# Nanobody variants against a Rho-binding antiterminator

## The starting design

The target was a Rho-binding antiterminator from Ignavibacteriota, possibly a single domain of the protein, and the binder was a 118-residue nanobody (VHH).

Target sequence: MQNYSPINCSFYDQLENAIVIKEKVLFEYLNENQSMEKYEGILLDIYSRDKAEFVKLADGCSVRLDFIHKLNDIENIGSCKI

Starting nanobody: QVQLQESGGGLVQAGGSLRLSCAASAAIISNMYFGWYRQAPGKERAAAAAAGRGGGTAAADSVKGRFTISRDNAKNTVYLQMNSLKPEDTAVYYCAALRFSPRRETYWGQGTQVTVSS

Predicted complex (target, then binder):
Amino acid sequence: MQNYSPINCSFYDQLENAIVIKEKVLFEYLNENQSMEKYEGILLDIYSRDKAEFVKLADGCSVRLDFIHKLNDIENIGSCKI
Amino acid sequence: QVQLQESGGGLVQAGGSLRLSCAASAAIISNMYFGWYRQAPGKERAAAAAAGRGGGTAAADSVKGRFTISRDNAKNTVYLQMNSLKPEDTAVYYCAALRFSPRRETYWGQGTQVTVSS
């Protein structure tokens, strides 16, 4: 299992905004088989498990934040150090 | 423990403006996501506007262009500027501070009533 890399703070804000406002988003991510998936819907929550952070999708799936490729037109590039 | 105190609510005519303030009791405000939520009679509490640590903001479609959220981390205070108010904006407004990870934690203020008369 690949070590978790914290994502960019600005991108993190975008995820939180979408969750709080319940915005329908176009969401692209790498699944557990390293294949690109697309999802269109709302994001429910963010949580931590095993030193990694995940976003919960309305379809029941959870996606590790560093596997997210794109939220709408925004690419997940870089990292956030706090 | 984070304590949040709203102020600035009241009665205002349609088309008017109000500025709500939310003072936080602890310096963790710079480390948290903030939102203004509202609850109209008979409805569920819903987010109106929100601001993240990185400066990104969002607003519900019903208030976009009319409500502006801002934060002053030095004063541990968050503001909601409400312009072009409509009777539909009548609600109790709640300030909320949120932490999503490791698990969702939400701290609520007591609420401030905003009433917009026609």

Residues are numbered sequentially along each chain, not by an antibody scheme. All structures were computed, and every statement about binding comes from a prediction of interface quality rather than a measurement.

The nanobody sat across a target helix and the strands beside it. On the helix, its CDR1 residue Y33 packed against E16, N17 and V20 and hydrogen-bonded to N17. In CDR2, the backbone of R53 and G54 bonded to target D13, while A58 rested on target N17 and I21. Framework A47 met target V20.

CDR3 spanned helix and strands. Its F100 lay on target E16, I19 and V20, S101 bonded to target S48 and E53, and P102 paired backbones with target S48. Its R104 bonded to the target's L44 backbone and formed a salt bridge with D45.

Each variant was built from, and compared with, the best design so far, called the incumbent.

## Variant 1: G52->Y, R53->V, A58->T, P102->L

These replacements, three in CDR2 and one in CDR3, were predicted to diminish binding sharply. No reliable pose emerged, so the new contacts were unknown. Binder G52 had only grazed target D13, but tyrosine there may have crowded the neighboring backbone hydrogen bonds. The starting design remained the incumbent.

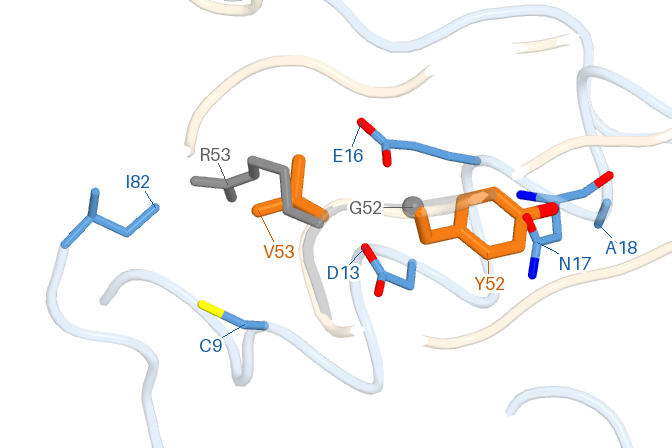
G52->Y and R53->V near target D13, E16 and N17, with the variant laid onto the earlier pose; old side chains are gray, new ones orange and target residues blue. Each close-up shows one of several predicted models, with close polar atoms joined by dashes; the discussion ignores those that don't recur across predictions.

## Variant 2: A59->T, R104->H

With A59->T in CDR2 and R104->H in CDR3, predicted binding was essentially unchanged. Binder position 59 still only brushed target I21. H104 gave up the salt bridge to target D45 and the bond to the L44 backbone, but hydrogen-bonded to D45 and packed against it. A full positive charge seemed dispensable there. Neither replacement was kept.

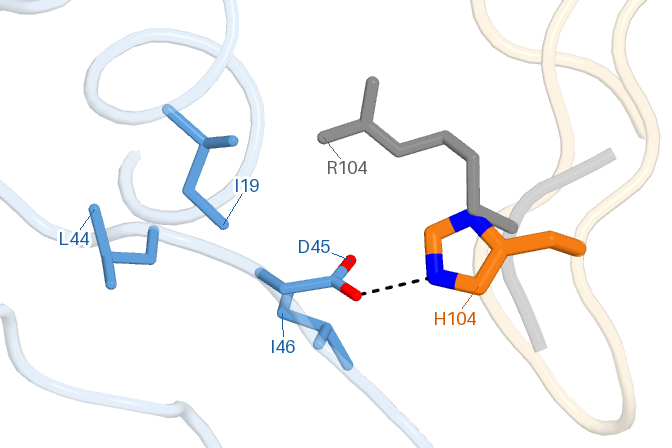
R104->H beside target L44, D45 and I46.

## Variant 3: G52->S, F100->M

Pairing G52->S with F100->M was predicted to diminish binding. The complex could not be modelled with confidence. Flexible methionine may have covered target I19 and V20 less well than the flat ring did, or even serine may have been too large near target D13.

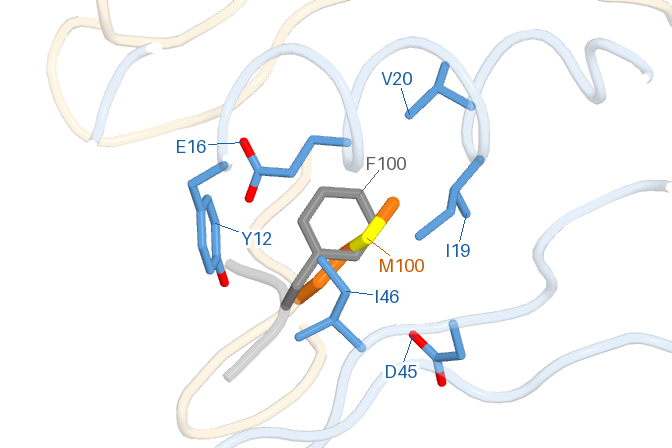
F100->M with target E16, I19 and V20.

## Variant 4: R53->Y, S101->Y

Tyrosines at CDR2 position 53 and CDR3 position 101 were predicted to diminish binding. R53 had bonded to target D13 through its backbone, and S101 to target S48 and E53. Without a dependable pose, it was unclear whether either ring could fit.

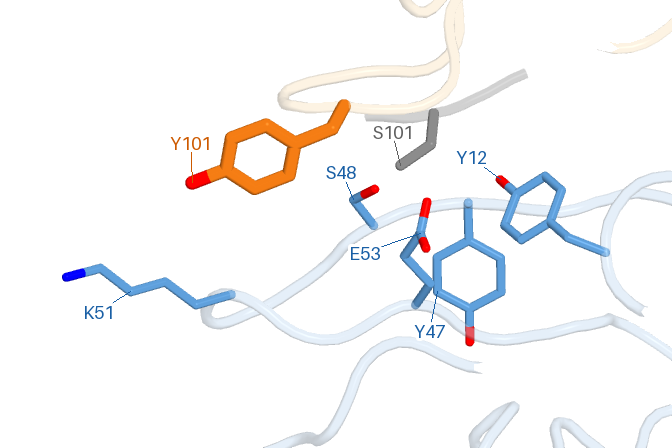
S101->Y near target Y47, S48 and E53.

## Variant 5: A58->Y, F100->V

For A58->Y with F100->V, the prediction was greatly diminished binding. The pose was again uncertain. Valine offered less surface than phenylalanine to target I19 and V20, while tyrosine added considerable bulk where alanine had met target N17 and I21.

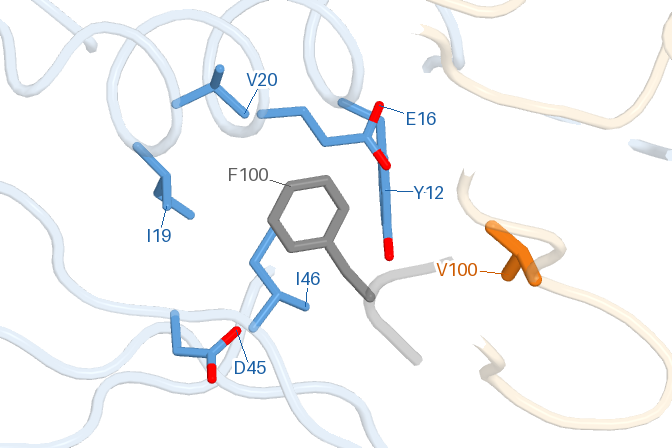
F100->V near target E16, I19 and V20, with the variant laid onto the earlier pose.

## Variant 6: A50->Y, A59->V

These two CDR2 replacements were predicted to diminish binding severely. Binder A50 had lightly touched target N17 and V20, and A59 target I21. No trustworthy pose resulted, perhaps because the gap beside the helix was too narrow for a ring.

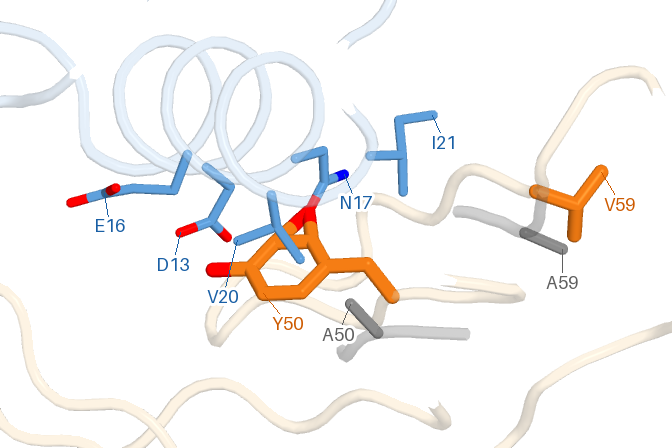
A50->Y and A59->V by target N17, V20 and I21.

## Variant 7: G54->S, S101->L

G54->S in CDR2 and S101->L in CDR3 were predicted to boost binding greatly. S54 kept the backbone bond to target D13 and added packing on target C9. L101 exchanged serine's hydrogen bonds for packing against target I46, Y47 and E53. Covering that partly hydrophobic strand surface plausibly helped, although neither replacement was tested alone. Both were carried forward in the new incumbent.

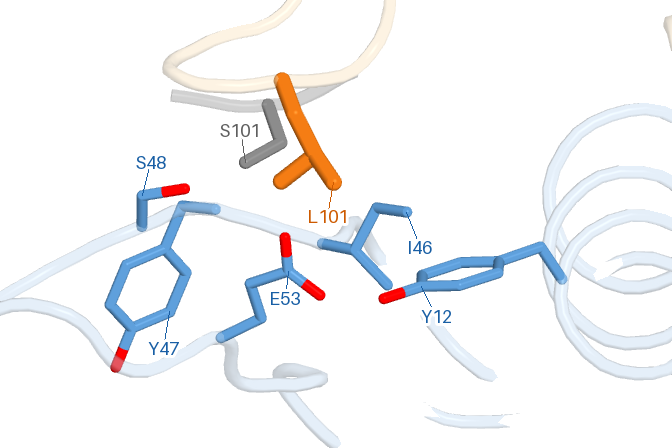
S101->L against target I46, Y47, S48 and E53.

## Variant 8: G52->R, R53->L, G55->F, L101->M

This set was predicted to diminish binding steeply. In the incumbent, binder R53 formed a salt bridge with target E16, and the G55 backbone bonded to target D13. The variant had no credible pose. Leucine could not supply that bridge, and losing two glycines may have distorted CDR2, leaving the effect of M101 unknown.

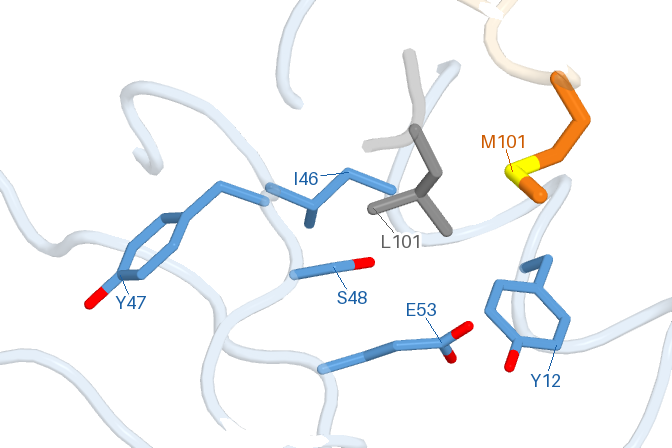
L101->M near target I46, Y47 and E53, with the variant laid onto the earlier pose.

## Variant 9: Y33->F, S54->L, A58->T, L101->N

Together, these four replacements were predicted to diminish binding by a wide margin. F33 lost the hydrogen bonds to target N17 and the packing on V20. L54 added contact with target D13, and T58 kept alanine's partners. N101 bonded to target Y12, S48 and E53 but abandoned I46 and Y47, while binder P102 lost its backbone pairing. Polar contacts appeared a poor substitute for leucine's packing.

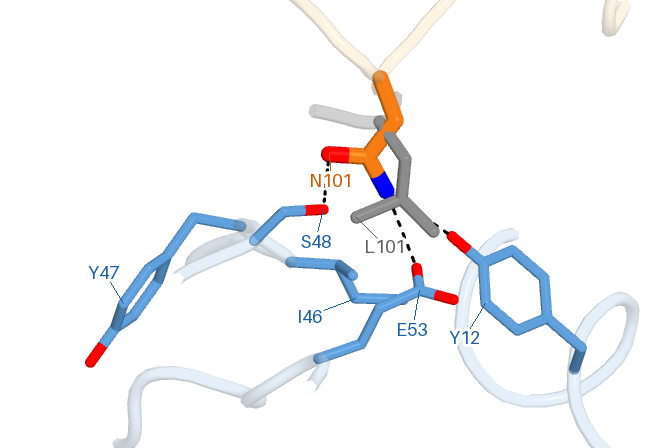
L101->N among target Y12, S48 and E53.

## Variant 10: Y33->D, F100->W, L101->R, P102->F

One CDR1 replacement and three in CDR3 were predicted to diminish binding heavily. D33 placed a negative charge near target D13 and E16, probably causing repulsion. W100 retained only target E16, losing V20 and I46, and neither R101 nor F102 made a lasting contact. Much of CDR3's hold on the target was gone.

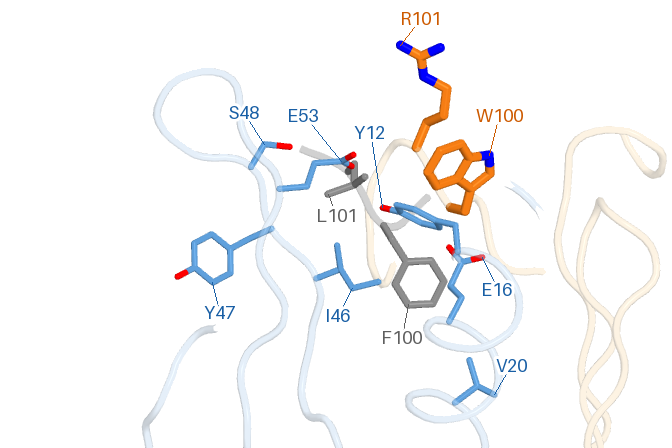
F100->W and L101->R with target E16, V20, I46 and Y47.

## Variant 11: S54->Y, P102->I

Diminished binding was predicted for S54->Y with P102->I. Y54 kept its bond to target D13 and packed more broadly, on C9, D13 and C80. However, I102 lost proline's backbone pairing with target S48 and found no stable partner. Proline's rigidity may have helped shape CDR3, though the ring at 54 could also have been costly.

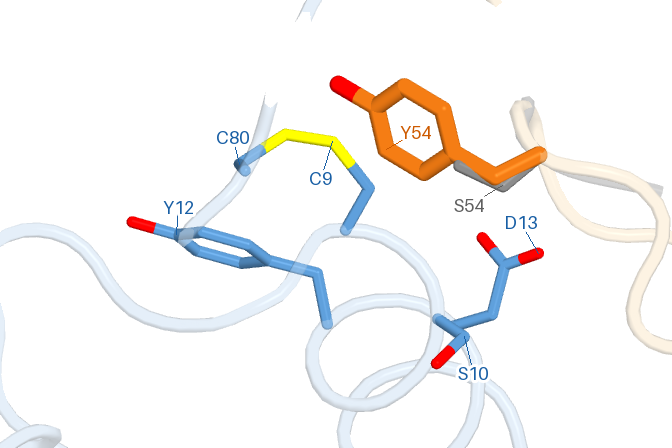
S54->Y beside target C9, D13 and C80.

## Variant 12: S54->R, G55->H

These adjacent CDR2 replacements were predicted to diminish binding. R54 made no persistent contact and H55 merely skimmed target D13. Binder positions 54, 55 and 56 all lost their backbone bonds to that aspartate. The loop's fit around D13 apparently mattered more than a nearby positive charge.

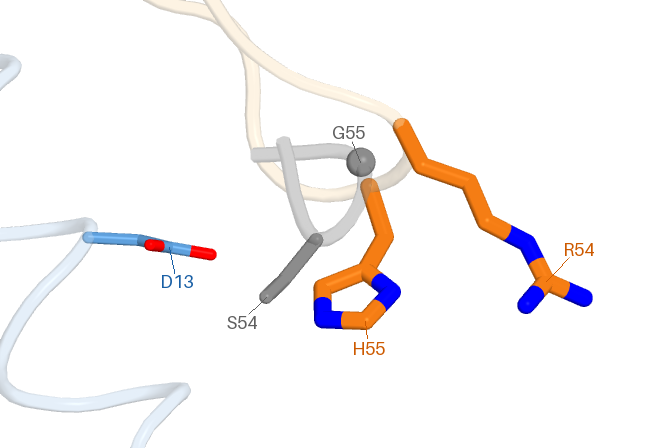
S54->R and G55->H near target D13, with the old binder laid onto the new pose.

## Variant 13: R53->K, S54->D, G56->A, A59->T

The prediction for these four CDR2 replacements was diminished binding. Backbone bonds to target D13 survived, A56 added packing there, and T59 stayed peripheral. But K53 lacked the salt bridge to target E16, and D54 no longer packed on target C9. Those losses, and added negative charge facing an acidic helix, may have contributed.

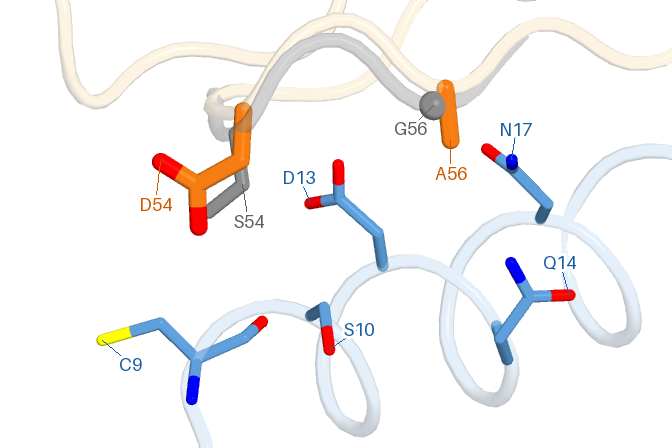
S54->D and G56->A around target C9, D13 and N17.

## Variant 14: S54->M, F100->Y

Combining S54->M with F100->Y was predicted to diminish binding. M54 preserved serine's contacts and added packing on target D13. Y100 packed on target I19 instead of E16, V20 and I46. Binder Y33 also loosened from target N17 and V20 as A50 gained contact with the helix. The added hydroxyl may have displaced the ring at 100.

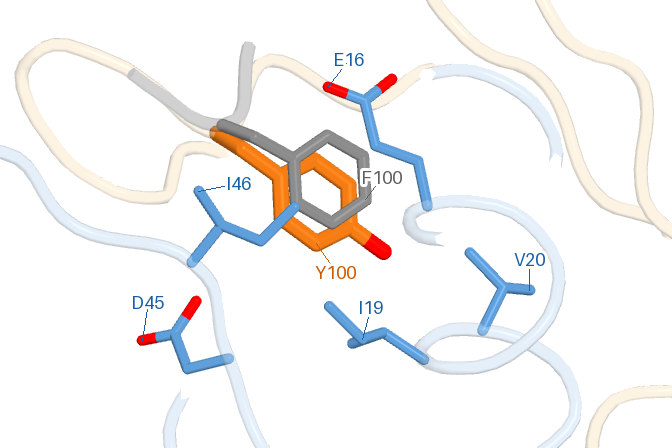
F100->Y with target E16, I19, V20 and I46.

## Variant 15: T57->Q, A59->I, L101->R, R104->W

This combination was predicted to diminish binding drastically. In CDR2, the Q57 backbone bonded to target N17, and I59 grazed target E23. R101 gained a salt bridge with target E53 but lost leucine's packing. W104 left target L44 and D45 for I19, and binder P102 lost its backbone pairing. The new bridge seemingly could not offset these losses along the strands.

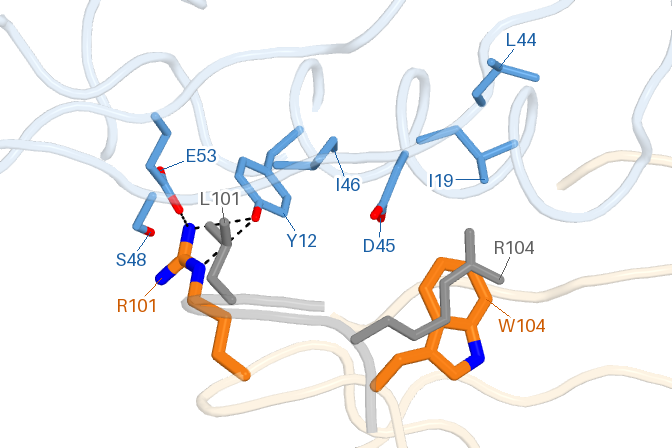
L101->R and R104->W near target I19, D45, I46 and E53.

## Variant 16: Y33->T, E105->R

Y33->T in CDR1 and E105->R in CDR3 were predicted to boost binding. T33 traded tyrosine's contacts for a hydrogen bond to target E16. Binder A50 now packed on target N17 and V20, and framework Y37 reached V20, suggesting that the smaller residue let the helix settle closer. The P102 backbone pairing disappeared, so it was not essential.

Position 105 had no steady contact before or after, though reversing its charge may have suited the acidic surface. This variant became the incumbent.

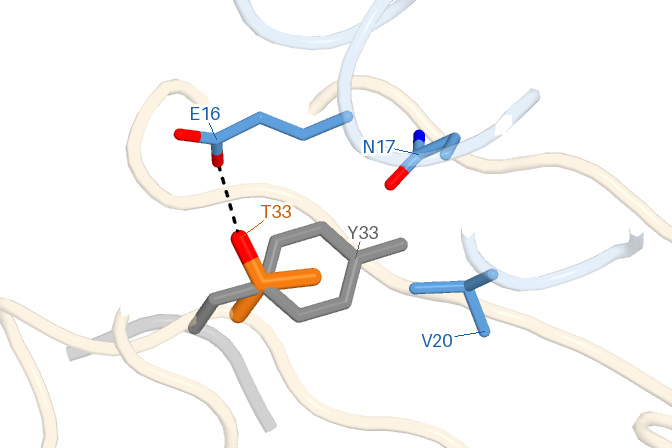
Y33->T facing target E16, N17 and V20.

## Variant 17: A51->N, G52->V, R53->Y, F100->L

Binding was predicted to diminish dramatically with these replacements. No convincing pose was found. The variant enlarged binder positions 51 and 52 beside target N17, removed the charge that paired with target E16, and took the aromatic ring off target I19 and V20. Any of these could have been responsible.

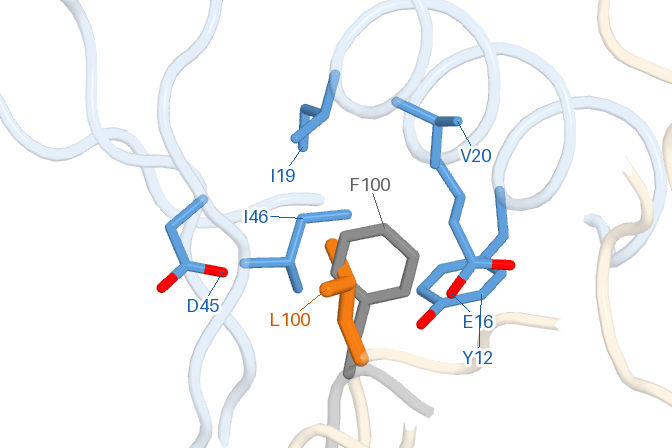
F100->L near target E16, I19 and V20.

## Variant 18: R53->K, G55->D, A58->L, L98->H

Three CDR2 replacements and L98->H in CDR3 were predicted to boost binding. K53 kept the D13 bond and E16 salt bridge, unlike in variant 13, and added packing on target Y12. D55 retained its backbone bond and hydrogen-bonded to target S10, despite the like charge of D13 nearby.

L58 extended alanine's packing from target N17 to A18 and I21, while H98 stayed on target V20. The backbones of binder G52 and T57 gained bonds to target N17 and Q14, respectively. A fuller fit along the helix probably helped, though no single replacement could be credited. All four were kept.

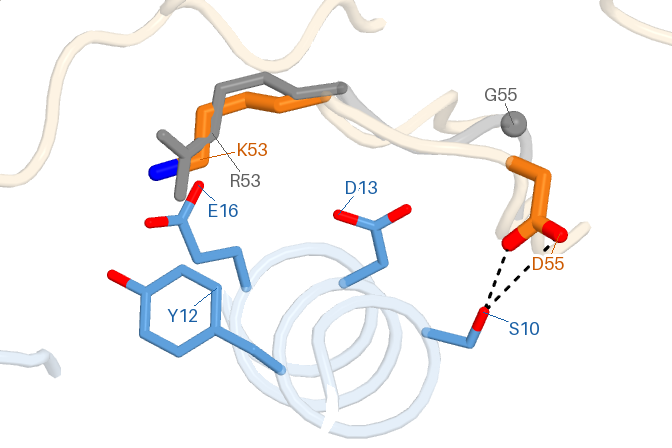
R53->K and G55->D with target S10, Y12, D13 and E16.

## The final design

Variant 18 was the best overall, with a confidently modelled interface and a large predicted boost in binding over the start. It carried Y33->T, R53->K, G54->S, G55->D, A58->L, L98->H, S101->L and E105->R.

Final nanobody: QVQLQESGGGLVQAGGSLRLSCAASAAIISNMTFGWYRQAPGKERAAAAAAGKSDGTLAADSVKGRFTISRDNAKNTVYLQMNSLKPEDTAVYYCAAHRFLPRRRTYWGQGTQVTVSS

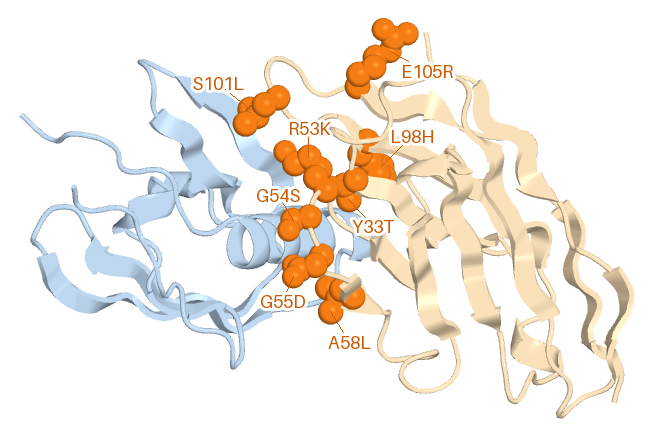
The final complex, with the target pale blue, the binder pale orange and side chains that differ from the start shown as orange spheres.

## What this target wants

The predictions favored a CDR2 backbone fitted around target D13, Q14 and N17. Binder G52 appeared to need its small size, since every variant replacing it lost a reliable pose. Lysine or arginine at 53 could pair with target E16, and serine suited 54 beside target C9. The best design also had aspartate at 55 reaching target S10, and a small polar threonine at 33.

Packing carried much of the rest. Binder Y37, A47, A50, H98 and F100 gathered around target V20, and L58 covered A18 and I21. Along the strands, the predictions favored leucine at 101 against target I46 and Y47, with arginine or histidine at 104 meeting D45.

The predictions argued against bulk at binder positions 50, 52 and 54, negative charge at 33, polar or charged substitutes for L101, and replacing F100 or P102. Because replacements always came in groups, these preferences remained inferences.